Scientist: The target is an N-acetyltransferase from Actinomycetes, possibly just one domain of it: MAPVRIGRWALVAAGAVVTKDVPDHALVVGVPARRVGWVGRAGEPLVAKGEGRFVCPRTGTEYHESAGLLTEV

The starting antibody Fv, with heavy (HC) and light (LC) chains each numbered sequentially, is: VH: EVQLQESGPSLVKPSQTLSLTCSVTGDSITSGLWSWIRKFPGNKLEYMGYITKRGDTDYHPSLKSRISITRDTSKNQYYLQLNSVTTEDTATYYCASITTGVWGAGTTVTVSS VL: DIVLTQSPATLSVTPGDSVSLSCRASQSIYGDLHWYQQKSHESPRLLIKYANQLESGIPSRFSGSGSGTDFTLSINSVETEDFGMYFCQQLYRLPLTFGGGTKLEIK

Colleague: Nothing here is measured: the structures are predicted, and every binding outcome is inferred from them.

Scientist: The first trial is HC G32N + HC Y50E + LC Y50F. HC G32 grazes target R58 and T59, HC Y50 rests on target V55, and LC Y50 lies against target E44 and P45, hydrogen-bonding to E44. Is the variant predicted to bind worse than the starting design, our reference?

Colleague: Yes, far worse, and it has no reliable pose. Phenylalanine lacks the hydroxyl for bonding to E44, and glutamate puts a charge where a ring met valine, but any of the three could be responsible.

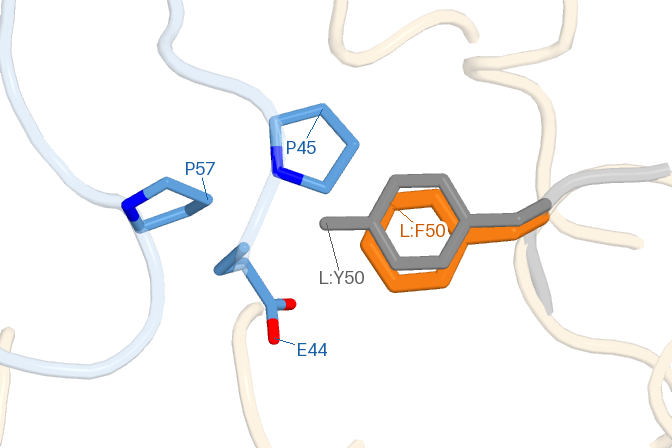
LC Y50F laid onto the earlier pose near target E44, P45 and P57, with the old side chain gray, the new one orange and target residues blue. In every panel, a dashed line is a polar contact in that particular model; the text follows the consensus of the predictions, so the two can differ.

Scientist: Next is HC D56K + HC T99D + LC R93K. HC D56 sits near the like-charged target E62, HC T99 touches target R58 and bonds to the P57 backbone, and LC R93 meets target A48. Would the predicted grip tighten or loosen?

Colleague: Loosen, and the pose changes. HC K56 finds no steady partner, HC D99 brushes target T19 and P32, and LC K93 brushes target A14 and V31. Complementary charges look attractive on paper, but with the binder repositioned, none of these substitutions can be judged separately.

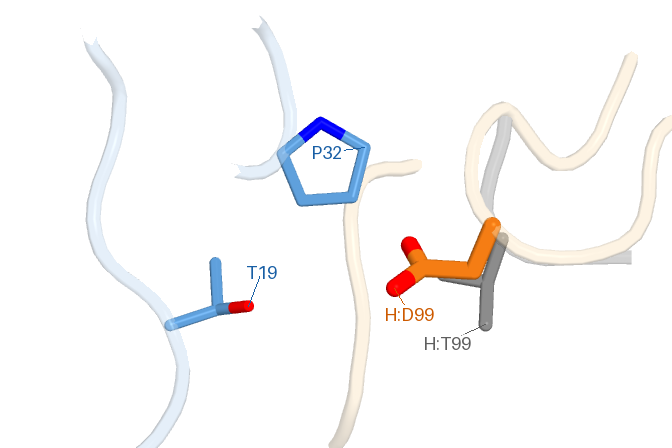
HC T99D near target T19 and P32, with the old binder laid onto the new pose.

Scientist: HC I98, in CDR-H3, only skims target P57. Where do the predictions put HC I98F: stronger binder, weaker binder or no change?

Colleague: No change. The ring also just skims P57, so its extra bulk seems to go unused. HC T99 loses its bond to the P57 backbone at no evident cost.

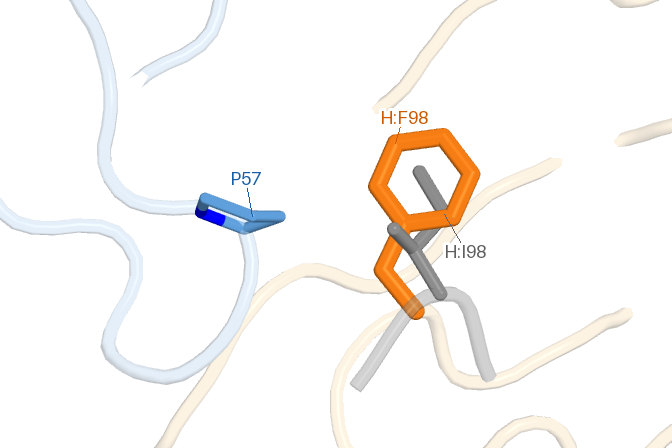
HC I98F beside target P57.

Scientist: Take HC L33Y + HC D58T + LC Y92D. HC L33 nestles against target V55, P57 and G60, HC D58 grazes target K49, and LC Y92 bonds backbone to backbone with target A48. Is the expected binding weaker or stronger?

Colleague: Much weaker, most likely, with no dependable pose. Tyrosine may crowd the leucine's site, or the altered charges may be unwelcome. This trial can't separate those explanations.

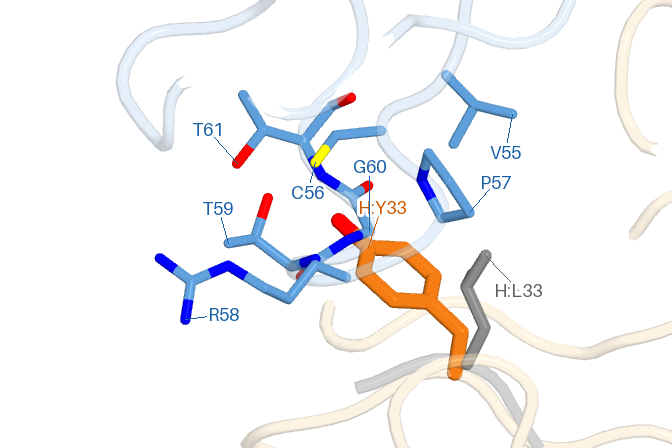
HC L33Y laid onto the earlier pose, near target V55 through T61.

Scientist: What about HC I98K, replacing that isoleucine at the edge of target P57? Is it modelled as worse than the reference?

Colleague: No, they're comparable. The lysine and LC L91 both settle against P57, while HC L33 loses target V55 and HC T99 loses its backbone bond. The gains and losses may cancel, and we keep the starting design.

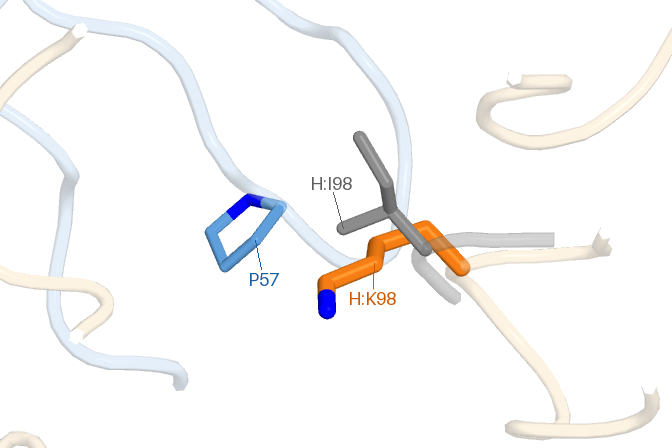
HC I98K beside target P57.

Scientist: HC T99S removes a methyl group from the threonine that touches target R58 and bonds to the P57 backbone. Does the computed grip tighten or loosen?

Colleague: It tightens, so this becomes the reference. Serine still lies against R58, though the P57 bond isn't seen here. The contacts don't explain the gain; perhaps threonine's branch next to the backbone hinders the loop's fit.

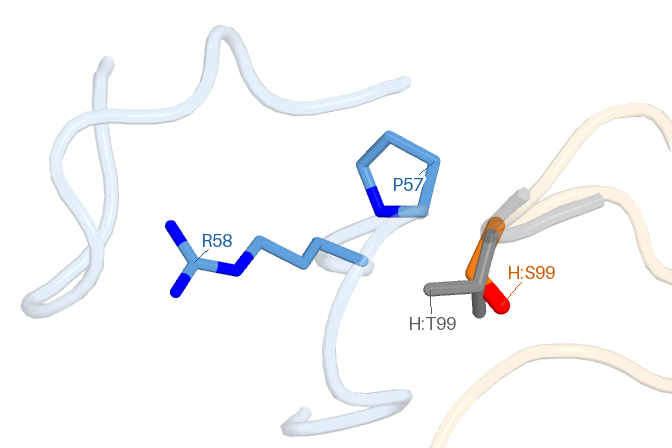
HC T99S with target P57 and R58.

Scientist: HC T52, in CDR-H2, has only a glancing contact with target G60. Which predicted bin does HC T52N fall into: stronger, weaker or unchanged?

Colleague: Unchanged. Asparagine hydrogen-bonds to target E62 and the G60 backbone, and HC K53 now meets target T61. New hydrogen bonds often just replace bonds to water, which may be why these earn nothing.

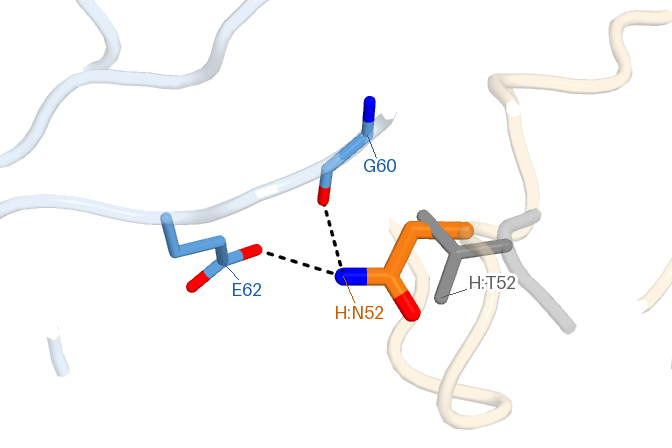
HC T52N with target G60 and E62.

Scientist: Now HC K53H + HC R54K + LC G31E. HC R54 brushes target V73, and the other two have no steady contact. Would you expect weaker or stronger binding?

Colleague: Stronger, most likely, and all three enter the reference. HC H53 grazes target T59, while HC K54 and LC E31 hold no lasting contact. However, LC Y30, already on target V36, now also covers L27 and V29. That hydrophobic packing could explain the gain, perhaps because the neighboring glutamate reshapes CDR-L1, but no substitution is isolated.

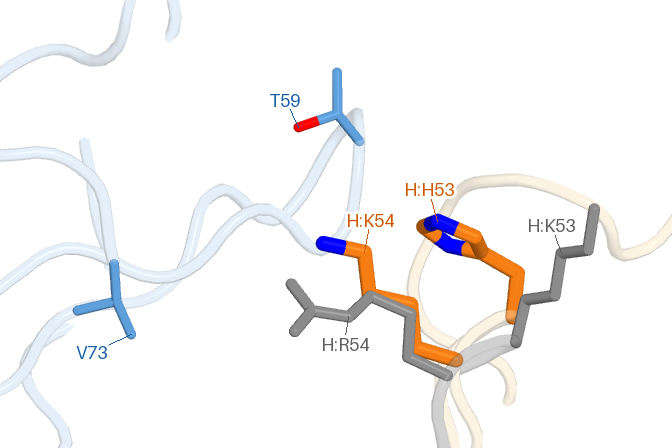
HC K53H + HC R54K with target T59 and V73.

Scientist: In this reference, HC S99 lies against target R58 and bonds to the backbones of P57 and R58. Is HC S99T predicted to be worse?

Colleague: Yes, worse. Threonine keeps the R58 packing and the P57 bond but lacks the bond to R58. Serine's bonds vary between models, so the firmer lesson is that it is favored over threonine in both backgrounds, possibly because it is unbranched.

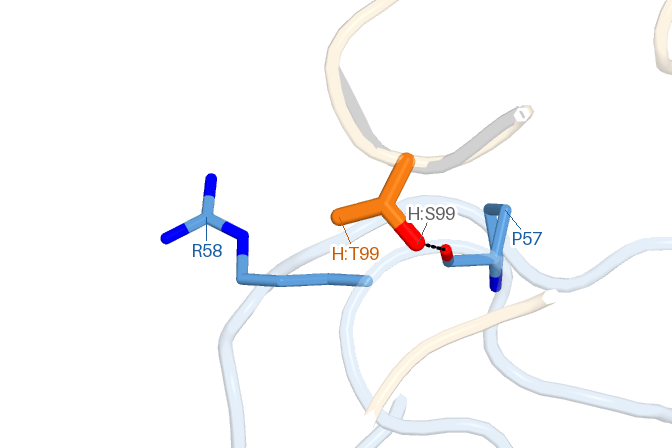
HC S99T with target P57 and R58.

Scientist: LC Y92, in CDR-L3, holds target A48 through a backbone hydrogen bond. Would LC Y92K tighten or loosen the modelled grip?

Colleague: Tighten it, and we carry it forward. The A48 bond survives, and lysine adds a hydrogen bond to the backbone of target V36. A long, flexible side chain ending in an amine suits an exposed carbonyl, which plausibly accounts for the gain.

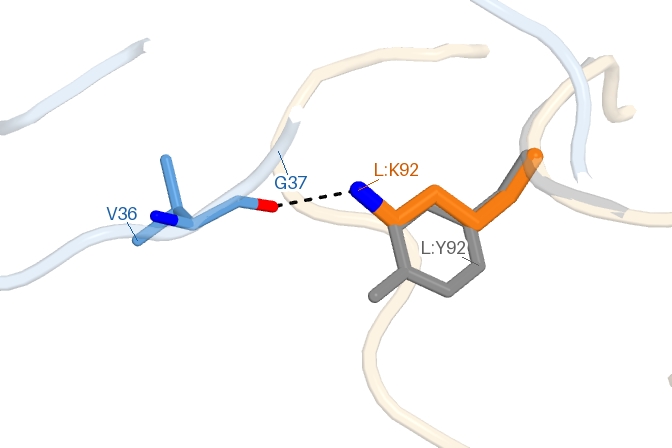
LC Y92K with target V36 and G37.

Scientist: HC L33, in CDR-H1, currently rests on target V55 and P57. Sort HC L33S by prediction: stronger, weaker or no change?

Colleague: A far weaker binder. Serine gives up that packing and bonds backbone to backbone with target R58. HC G32 loses its backbone bond to target T59, while HC H53 gains one, HC T52 meets target G60 and HC D58 forms a salt bridge with target K49. Even the easing of repulsion between HC D56 and target E62 doesn't rescue it. Leucine's hydrophobic contact appears to matter more than all of these gains.

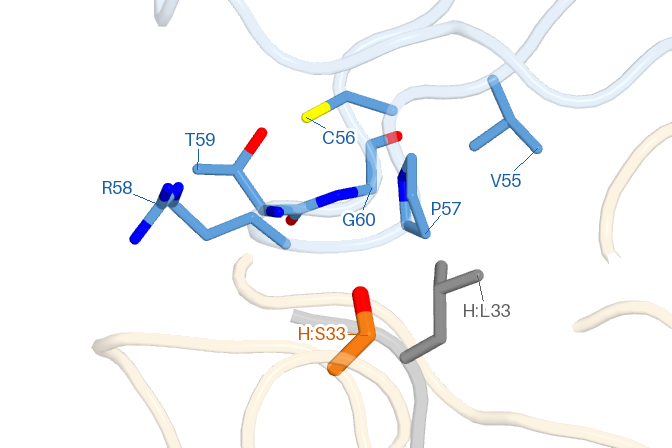
HC L33S with target V55 through G60.

Scientist: Consider HC Y50D + HC S99H + LC L94M. HC Y50 now just grazes target K49 and V55, HC S99 touches target R58, and LC L94 lies on target V47 and K49, with a backbone bond to A48. Is predicted binding weaker or stronger?

Colleague: Probably neither, so the reference stays. Histidine keeps the R58 contact, and methionine, similarly hydrophobic, reproduces leucine's contacts. HC D50 has no steady partner, while HC D56 and HC D58 settle against target E62 and K49, respectively. The HC Y50 ring looks dispensable here, though opposing effects could be hidden.

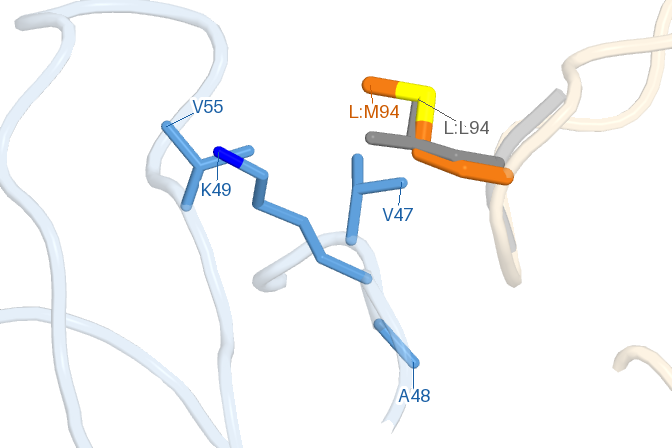
LC L94M with target V47, A48, K49 and V55.

Scientist: HC T52D puts an acid in place of the threonine skimming target G60. Is it computed to bind worse?

Colleague: No, about the same. Aspartate sits near the like-charged target E62, but HC D56 no longer does, so the repulsion may simply move. HC L33 and HC H53 gain contact with G60, while HC G32 loses its bond to target T59.

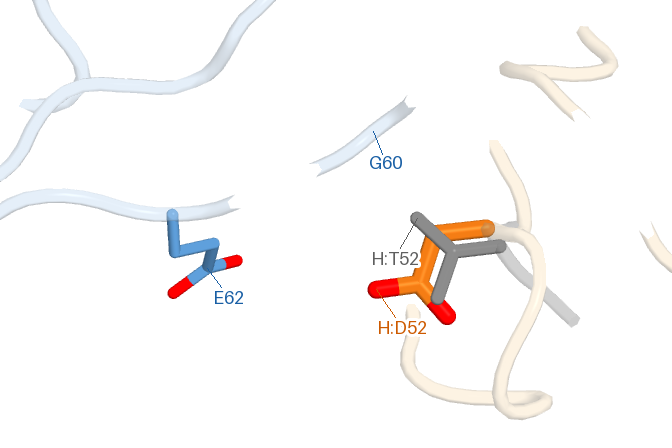
HC T52D with target G60 and E62.

Scientist: Would HC S99Y, swapping the serine against target R58 for a large ring, tighten or loosen the predicted grip?

Colleague: Neither, likely. Tyrosine lies against target E44, P57 and R58 and hydrogen-bonds to E44, but LC Y50 loses its own hold on E44. One tyrosine seems to take over from the other. Since a ring fits, size alone is unlikely to explain threonine's poorer showing.

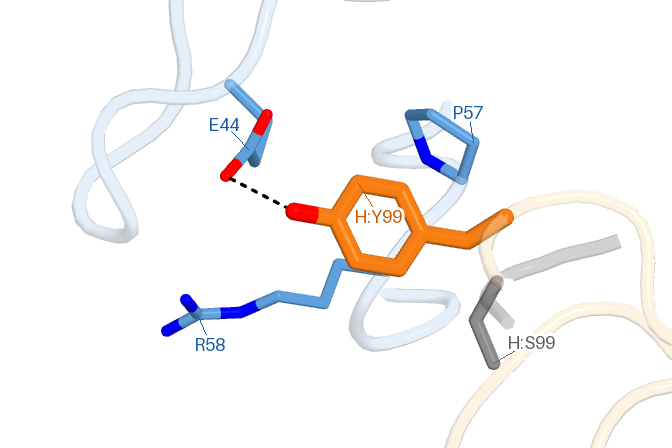
HC S99Y with target E44, P57 and R58.

Scientist: HC H53 lightly touches target T59, and HC H53K restores the original lysine. Do the models say stronger, weaker or no change?

Colleague: No change. Lysine makes no steady contact. This suggests the earlier gain owes more to HC R54K, LC G31E or both than to the histidine.

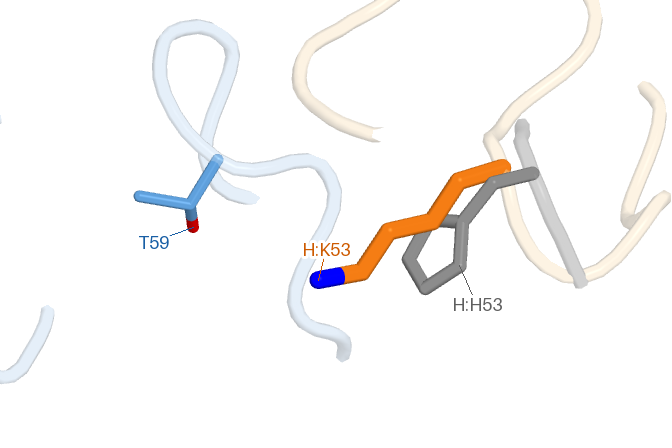
HC H53K near target T59.

Scientist: And HC H53V, replacing that same histidine beside target T59: is the expected binding weaker or stronger?

Colleague: Roughly equal. Valine finds no lasting partner either, so this position probably contributes little, and the histidine stays.

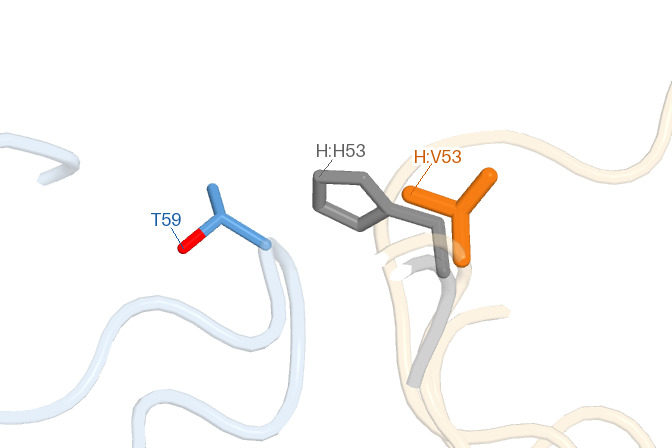
HC H53V near target T59.

Scientist: Which design comes out best overall?

Colleague: The one carrying HC K53H + HC R54K + HC T99S + LC G31E + LC Y92K. It has a confidently modelled interface and is predicted to bind far better than the start: VH: EVQLQESGPSLVKPSQTLSLTCSVTGDSITSGLWSWIRKFPGNKLEYMGYITHKGDTDYHPSLKSRISITRDTSKNQYYLQLNSVTTEDTATYYCASISTGVWGAGTTVTVSS VL: DIVLTQSPATLSVTPGDSVSLSCRASQSIYEDLHWYQQKSHESPRLLIKYANQLESGIPSRFSGSGSGTDFTLSINSVETEDFGMYFCQQLKRLPLTFGGGTKLEIK

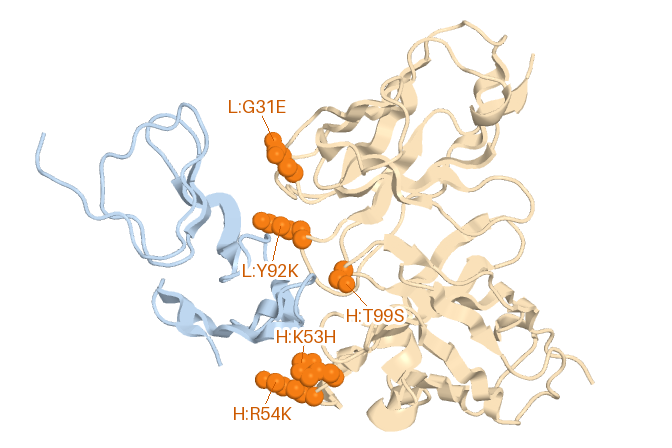
The whole final complex, with the target pale blue, the binder pale orange and side chains that differ from the start as orange spheres.

Scientist: So what does this target want from a binder?

Colleague: The predictions favor hydrophobic packing alongside backbone hydrogen bonds. On the heavy chain, that means leucine at 33 against target V55 and P57, with HC S31 and HC G32 holding target T59. At HC 99, beside target R58, serine is preferred to threonine, and tyrosine is tolerated.

On the light chain, they favor lysine at 92, reaching the target V36 backbone, and a hydrophobic residue at 94 against target V47 and K49. Both positions bond backbone to backbone with target A48. LC Y30 covers target L27, V29 and V36, and LC Y50 holds target E44 and P45, though neither is changed on its own.

The substitutions tried at HC 52, 53 and 98 offer no predicted gain alone. Like charges remain between HC D56 and target E62, and between LC K49 and target R58, at an unknown cost. Above all, the predictions argue against trading HC L33 for a small polar residue, and against assuming that extra hydrogen bonds can replace its packing.